A binder to this site on a bacterial DUF2795 domain-containing protein had to cover a largely helical surface crowded with acids, amides and hydroxyls, with few hydrophobic side chains to grip. Such polar groups are already well served by water, so a new hydrogen bond has to repay the cost of displacing it.

The target sequence was: MATVNPIQVQKFLSGMDYPASKEEIVTHAQSQGADDKVMQTLQQLPDESFQTPADVSQAIGRIE

The starting nanobody was: QVQLQESGGGLVQTGGSLRLSCKASGRTSSIQAMAWSRQAPGKQREFVASINTFNGSTYYSGSVKGRFTVSRDNAKETVYLQMNDLKPEDSAVYYCAANAEIPDYDEPRFRFYWGRGTQVTVSS

Predicted starting complex, target first:
Amino acid sequence: MATVNPIQVQKFLSGMDYPASKEEIVTHAQSQGADDKVMQTLQQLPDESFQTPADVSQAIGRIE
Amino acid sequence: QVQLQESGGGLVQTGGSLRLSCKASGRTSSIQAMAWSRQAPGKQREFVASINTFNGSTYYSGSVKGRFTVSRDNAKETVYLQMNDLKPEDSAVYYCAANAEIPDYDEPRFRFYWGRGTQVTVSS
């Protein structure tokens, strides 16, 4: 199974307004054309408000 | 600016069905995706389903996949959530959301708009 790296994910989160909730991140990525693999990874994020793009990337790194 | 109005909530028995509607008004041409989220008492709001306004692609949370269907009527600026095989754990306030592009001459920027919510109660 191919892994999703945080840099690839961040291209689908461009233009987001932070702080952002998990559900806002998931919805935004879907609007930007993210595939099922990226979407599944984002759904595994903790249910919290993320203050910066770096916080999201760190959380994604813990999923792998 | 985008305004969202949910409707269709109510009381239903386990195994039943409901269809929620969310009508968008205002600058609806800027909407990139619409989504449904829900919040049960004492819990954080969670993602349910979303639909891309350009190509109609959909994504569902694992807890509702196969039971819920999100769809859109472009002519009416309305998104629907068909909820089948409802369970007590589906009881929540359901919120409609829209991710809309806002004008920026340097780069694309996006903002979320949220409805006021509609209550769904599933009894055993």

Residues were numbered sequentially along each chain, not by an antibody scheme, and every mutation was made in the nanobody. All structures and effects on binding came from a computer model's assessment of the interface, not from experiment.

At the start, the nanobody's framework residues Arg45, Phe47 and Trp114 lay against the target's Glu23, while CDR2 met the target's Gln30 and CDR3 covered its His28.

The first mutant changed Gln32 to Asn in CDR1, where the glutamine only grazed the target's Ser31. Binding was predicted to be essentially unchanged, and the starting design was kept. Asparagine grazed the same serine, while the hydrogen bonds to the target's Gln30 were reshuffled and one to its His28 lapsed. Shortening an amide at so loose a contact apparently mattered little.

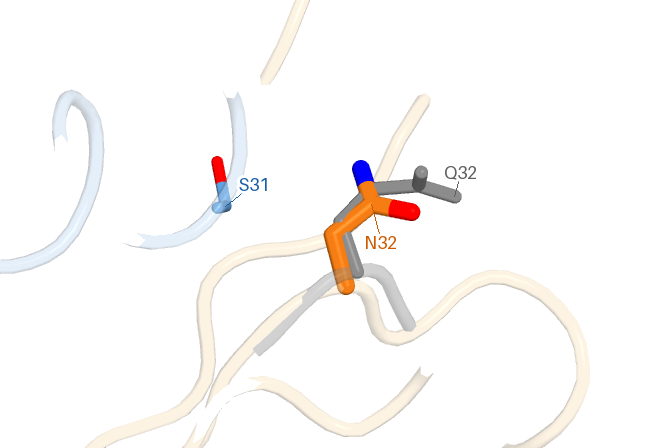
Gln32 to Asn beside the target's Ser31, with the old side chain gray, the new one orange and target residues blue. These views use one predicted model apiece and draw its polar contacts as dashes; the discussion ignores those that don't recur across predictions.

In CDR3, Asn99 hydrogen-bonded to the target's His28 and Ser31. Changing Asn99 to Val was predicted to improve binding, and this mutant became the best design so far. Valine gave up those bonds and only brushed the target's Thr27, His28 and Ser31. A compact nonpolar group may have been cheaper to bury there than an amide.

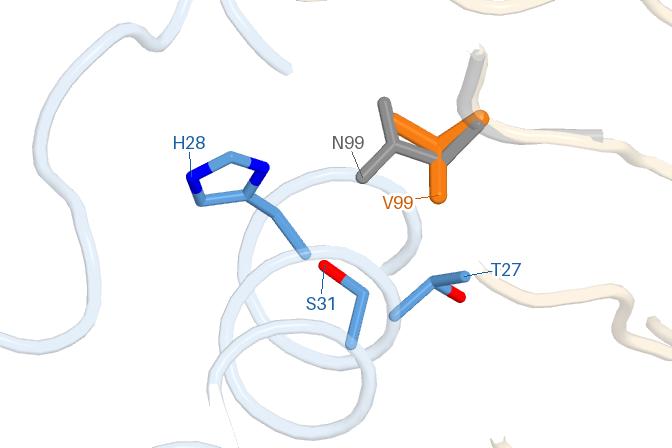
Asn99 to Val, with the target's Thr27, His28 and Ser31.

Phe112 to Tyr added a hydroxyl to a CDR3 ring that rested on the target's Glu24, Thr27 and His28. The change was expected to reduce affinity and was dropped. Tyrosine hydrogen-bonded to the target's His28 and the backbone of its Glu24, and reached Met16, but no longer packed against Thr27. The new bonds may not have repaid the burial of a larger, more polar side chain.

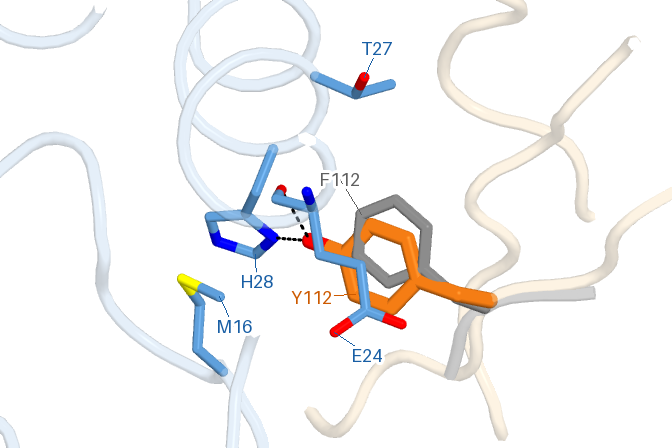
Phe112 to Tyr among the target's Met16, Glu24, Thr27 and His28.

The next mutant combined Thr58 to Tyr, at a CDR2 position that skimmed the target's Gln30, with Phe112 to Arg, removing the ring from the target's Glu24, Thr27 and His28. Together they were predicted to impair binding, and neither was kept. Tyr58 made only glancing contacts, and Arg112 lay against the target's Glu24 without forming a salt bridge. The nanobody's Ser37 gained a bond to the target's Glu23, but its Phe110 and Trp114 lost theirs to Gly15 and Glu24. Neither mutation could be blamed alone.

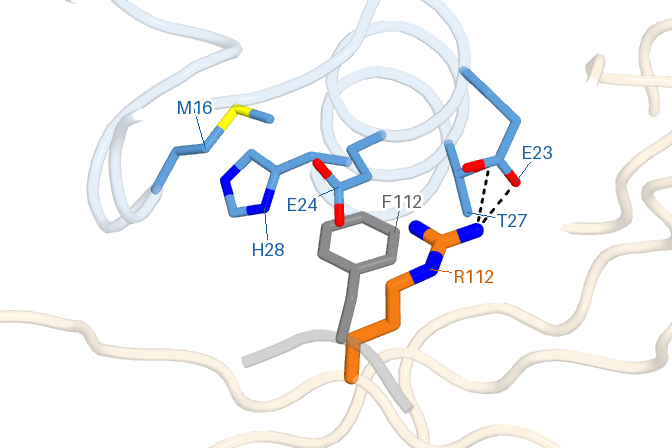
Phe112 to Arg, with the target's Met16, Glu23, Glu24, Thr27 and His28.

Asn52 to Gln lengthened a CDR2 residue that hydrogen-bonded to the target's backbone at Gln30 and Ser31. Expected affinity stayed about level, so asparagine remained. Glutamine kept those bonds and added packing on the target's Ser31, while the nanobody's Ser57 lost a bond to Gln30. Either amide seemed able to serve this stretch of backbone.

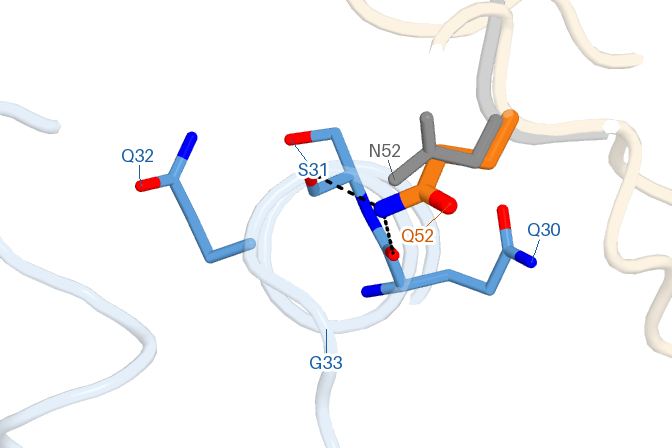
Asn52 to Gln near the target's Gln30, Ser31, Gln32 and Gly33.

Asp104 to Ser and Phe112 to Thr were then made together in CDR3. The aspartate had no lasting contact with the target, whereas the phenylalanine covered its Glu24, Thr27 and His28. This pair was expected to enhance affinity, and both were carried forward. Ser104 also stayed clear of the target, and Thr112 packed only on its Glu24. The nanobody's Gln32, Ala33 and Val99 gained packing on the target's Ser31, Gln30 and Thr27, respectively. A smaller residue at 112 may have let the surfaces settle closer, or losing a negative charge may have suited an acidic target; the two effects were not separated.

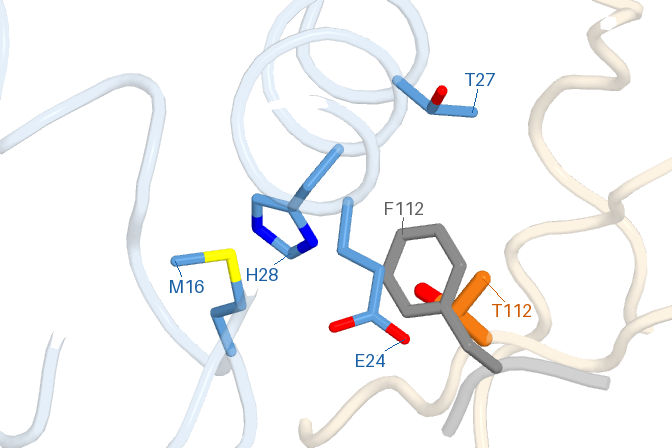
Phe112 to Thr, with the target's Met16, Glu24, Thr27 and His28.

Phe110 to Leu altered a CDR3 residue that packed against the target's Gly15, His28 and Gln32 and made a backbone-to-backbone hydrogen bond with Gly15. The model predicted impaired binding, and phenylalanine stayed. Leucine preserved the backbone bond but packed only on His28. A broad, flat ring probably spanned this patch in a way that a branched chain could not.

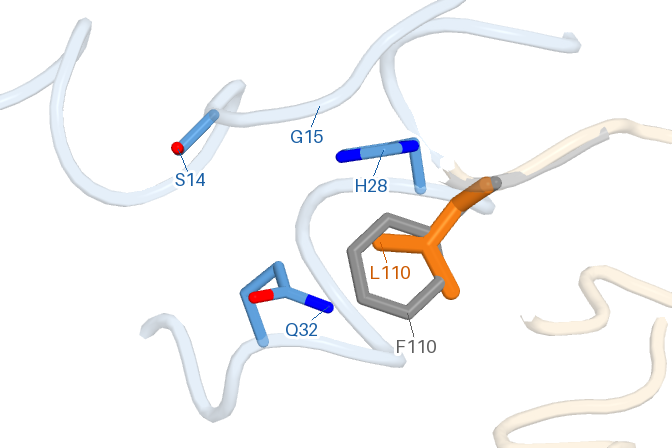
Phe110 to Leu beside the target's Ser14, Gly15, His28 and Gln32.

Val99, by now seated on the target's Thr27 and Ser31, was the site of the next mutation, Val99 to Arg. It was expected to reduce affinity sharply and was discarded. Arginine formed a salt bridge with the target's Asp17 and a hydrogen bond to its His28. However, the nanobody's Arg111 lost its own bridge to Asp17, and Phe110 and Trp114 lost their bonds to the target's Gly15 and Glu24. The long, charged side chain seemed to win its contacts by displacing established ones.

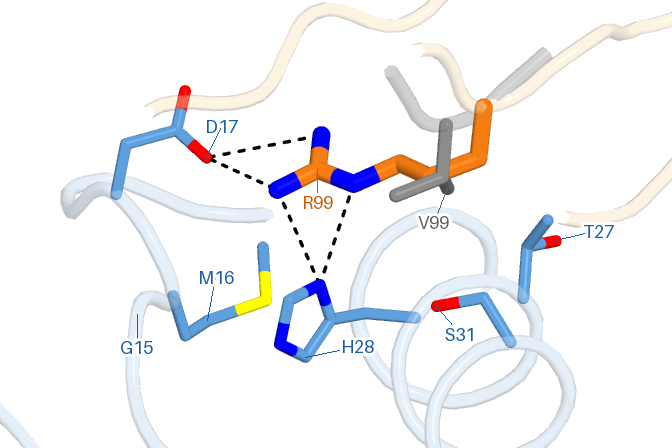
Val99 to Arg, with the target's Gly15, Met16, Asp17, Thr27, His28 and Ser31.

Ala35 to Pro replaced a small residue at the end of CDR1 that sat against the target's Thr27. Predicted binding was severely impaired, so alanine was retained. Proline still met Thr27, and the nanobody gained contacts with the target's Glu23 and Thr27, but its Thr112 and Trp114 lost contacts with Glu24 and its Ser57 lost a bond to Gln30. With its restricted backbone and no amide hydrogen, proline may have distorted the strand supporting this face.

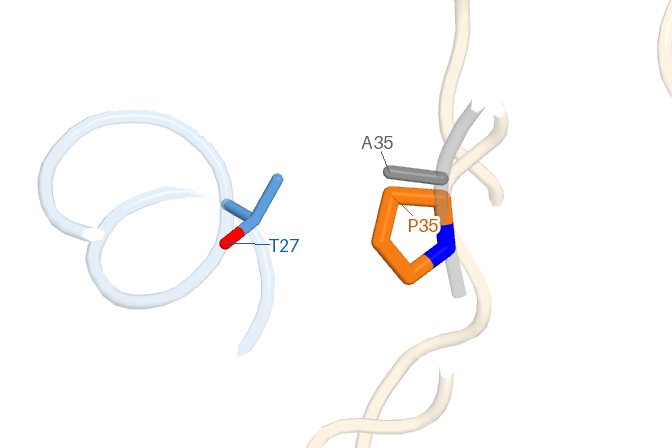
Ala35 to Pro against the target's Thr27.

In CDR2, Thr53 made no persistent contact with the target. The mutation Thr53 to Arg was expected to reduce affinity and was not adopted. Arginine found no partner either, and the nanobody's Tyr59 lost its bond to the backbone of the target's Gln40. These contacts did not clearly explain the result.

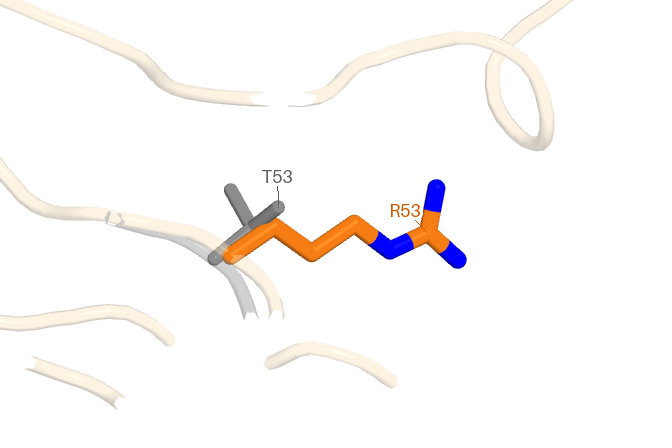
Thr53 to Arg, with no target residue close enough to be drawn.

Arg111 to Gly removed the CDR3 side chain that formed a salt bridge with the target's Asp17. A large drop in affinity was predicted, and arginine was kept. Glycine had no stable contact with the target, and the nanobody's Ala33 lost its packing on the target's Gln30. The missing charge pair was the likeliest cause, although glycine could also have loosened the loop.

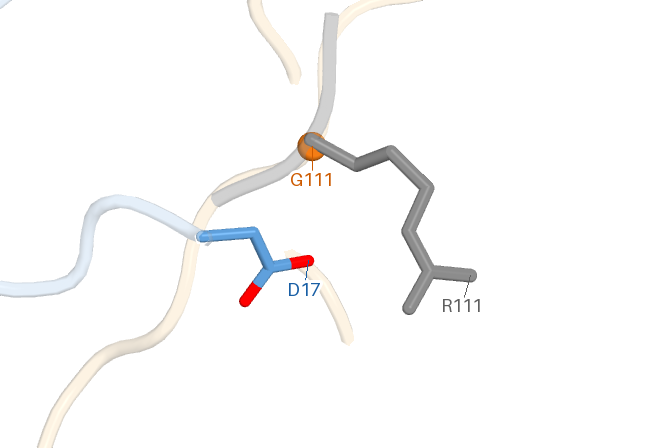
Arg111 to Gly opposite the target's Asp17.

Ser50 to Asp placed a charge at a CDR2 position that both hydrogen-bonded to and packed against the target's Gln30. This was predicted to impair binding greatly, and the mutant was set aside. The model could not place it on the target with confidence, so its contacts were unknown. One plausible explanation was the cost of burying a carboxylate, with no positive partner, where a small neutral hydroxyl had fitted.

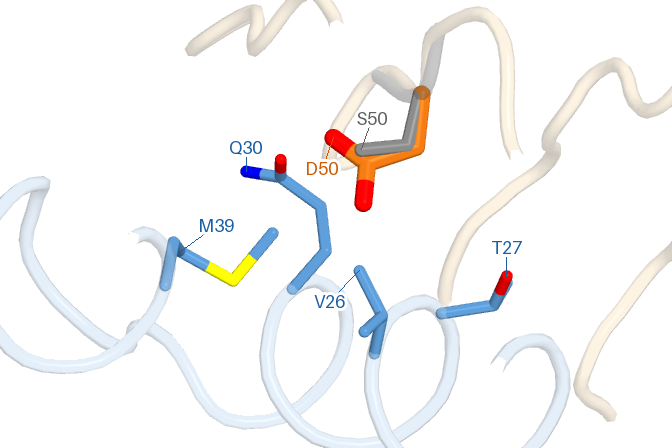
Ser50 to Asp, laid onto the earlier design's pose, with the target's Val26, Thr27, Gln30 and Met39.

Tyr59 in CDR2 lay across the target's Asp36, Met39, Gln40 and Gln43 and hydrogen-bonded to the backbone of Gln40. Tyr59 to Phe was expected to enhance affinity, giving a new best design so far. Phenylalanine lost that bond and the contact with Asp36 but retained the rest of the packing. The ring probably did the useful work, on methionine and the carbon portions of the glutamines, while the hydroxyl cost more to desolvate than it returned.

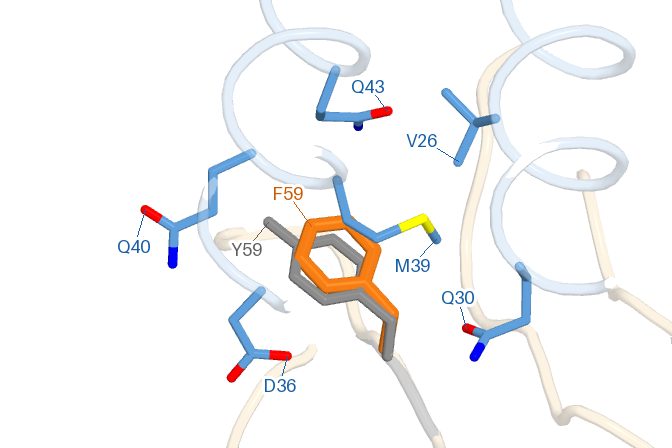
Tyr59 to Phe, with the target's Val26, Gln30, Asp36, Met39, Gln40 and Gln43.

Phe59 to Tyr and Val99 to Asn together restored two starting residues, replacing a ring on the target's Met39, Gln40 and Gln43 and a valine on its Thr27 and Ser31. The prediction was for impaired binding, so Phe59 and Val99 stayed. Tyrosine recovered its bond to the target's Gln40 backbone, and asparagine its bonds to His28 and Ser31. The loss could not be divided between them, but it agreed with the single mutants, which had favored a nonpolar residue at each position.

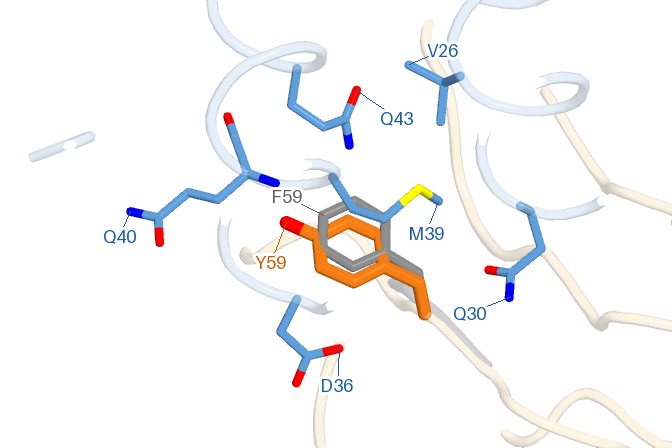
Phe59 to Tyr, with the target's Val26, Gln30, Asp36, Met39, Gln40 and Gln43.

Ser57 to Tyr enlarged a CDR2 residue whose backbone hydrogen-bonded to the target's Gln30. Affinity was expected to fall, and serine remained. Tyrosine preserved the backbone bond and added a hydrogen bond to the target's Asp36. The contacts gave no clear reason for the loss, though a bond to an exposed acid may have offered little over water.

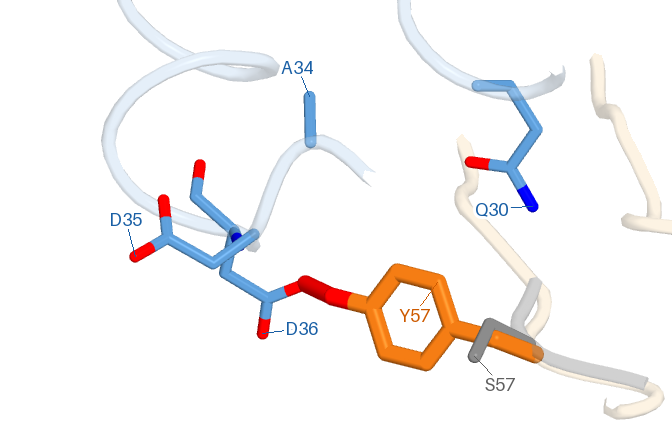
Ser57 to Tyr near the target's Gln30, Ala34, Asp35 and Asp36.

Ile51 in CDR2 had only fleeting contact with the target's Gln30. Changing Ile51 to Pro was predicted to impair binding heavily, and it went no further. Proline was equally marginal, but the nanobody's Gln32, Ala33 and Ala35 lost their packing on the target's Ser31, Gln30 and Thr27, while new contacts appeared with the target's Glu23 and Gln32. Isoleucine here usually points into the nanobody's core, so proline likely disturbed the fold that positioned CDR1.

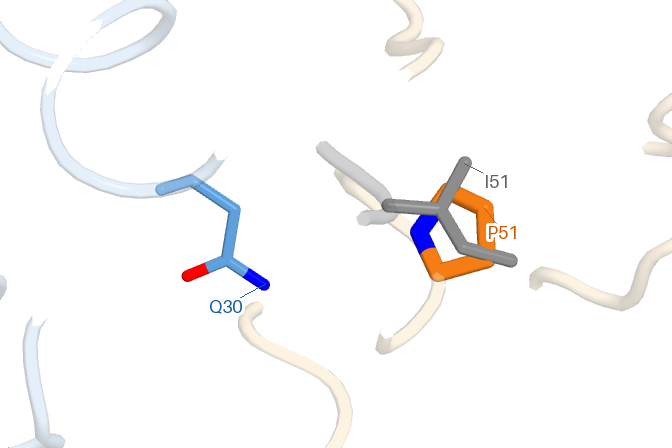
Ile51 to Pro beside the target's Gln30.

Gln32 to Trp put a large aromatic group into CDR1, where the glutamine now rested on the target's Ser31. The model predicted improved binding, and the mutant became the best design so far. Tryptophan rested on the same serine and acquired no new partner, leaving the gain largely unexplained. Its broad ring may have covered the end of the target's helix more fully than either glutamine or asparagine.

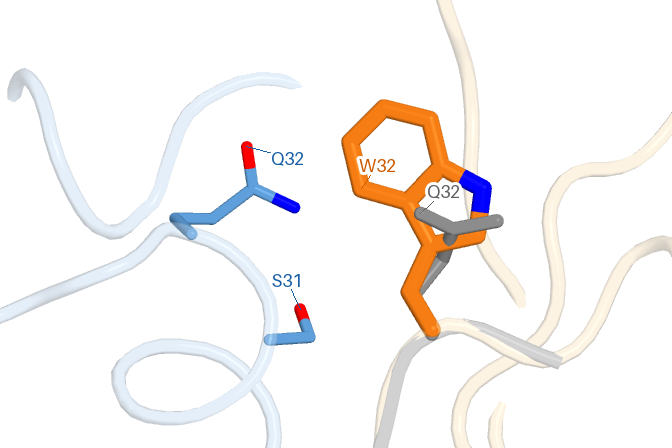
Gln32 to Trp, with the target's Ser31 and Gln32.

Ala33 to Ser added a hydroxyl to the neighboring CDR1 residue, which packed against the target's Gln30 and Ser31. This was expected to reduce affinity, and alanine was kept. Serine retained the packing and hydrogen-bonded to the backbone of the target's Thr27. That helical carbonyl was probably already satisfied, so the extra bond may not have paid for burying the hydroxyl.

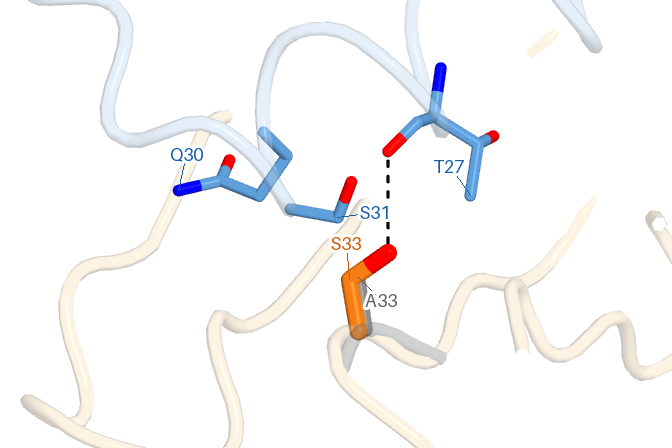
Ala33 to Ser, with the target's Thr27, Gln30 and Ser31.

The best design overall carried Gln32 to Trp, Tyr59 to Phe, Asn99 to Val, Asp104 to Ser and Phe112 to Thr. It was predicted to bind far better than the starting nanobody, with a confidently modelled interface.

Its sequence was: QVQLQESGGGLVQTGGSLRLSCKASGRTSSIWAMAWSRQAPGKQREFVASINTFNGSTFYSGSVKGRFTVSRDNAKETVYLQMNDLKPEDSAVYYCAAVAEIPSYDEPRFRTYWGRGTQVTVSS

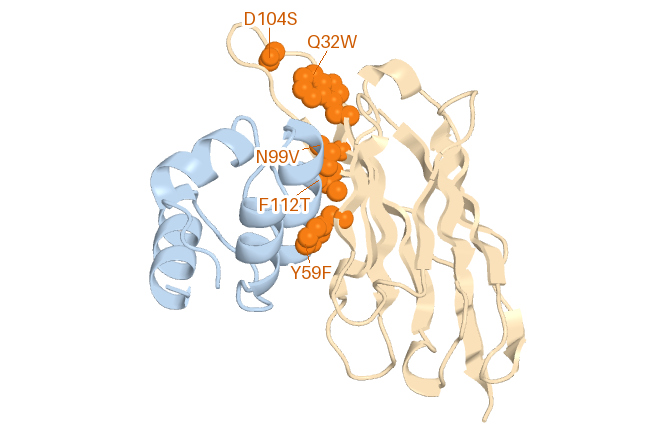
The whole final complex, with the target pale blue, the nanobody pale orange and side chains that differ from the start as orange spheres.

Taken together, the predictions favored small nonpolar residues, the nanobody's Ala33, Ala35 and Val99, against the target's helix from Thr27 to Ser31. Around them they favored aromatic rings: Trp32 on the target's Ser31, Phe59 on its Met39, Gln40 and Gln43, and Phe110 across its Gly15, His28 and Gln32. The favored polar anchors were the nanobody's Arg111 for the target's Asp17, and small neutral Ser50 and Ser57, with an amide at 52, for its Gln30. Thr112 and Ser104 were supported only as a pair. Framework residues Gln44, Arg45, Phe47 and Trp114 contacted the target's Glu23, Glu24, Val26, Gln43 and Asp47 but were never varied.

The predictions disfavored proline at nanobody positions 35 and 51, an acid at 50, and arginine at 53 or 99. They also weighed against adding side-chain hydrogen bonds at 33, 57, 59, 99 and 112. Polar as this surface was, they generally favored close packing around the existing anchors over extra polar contacts.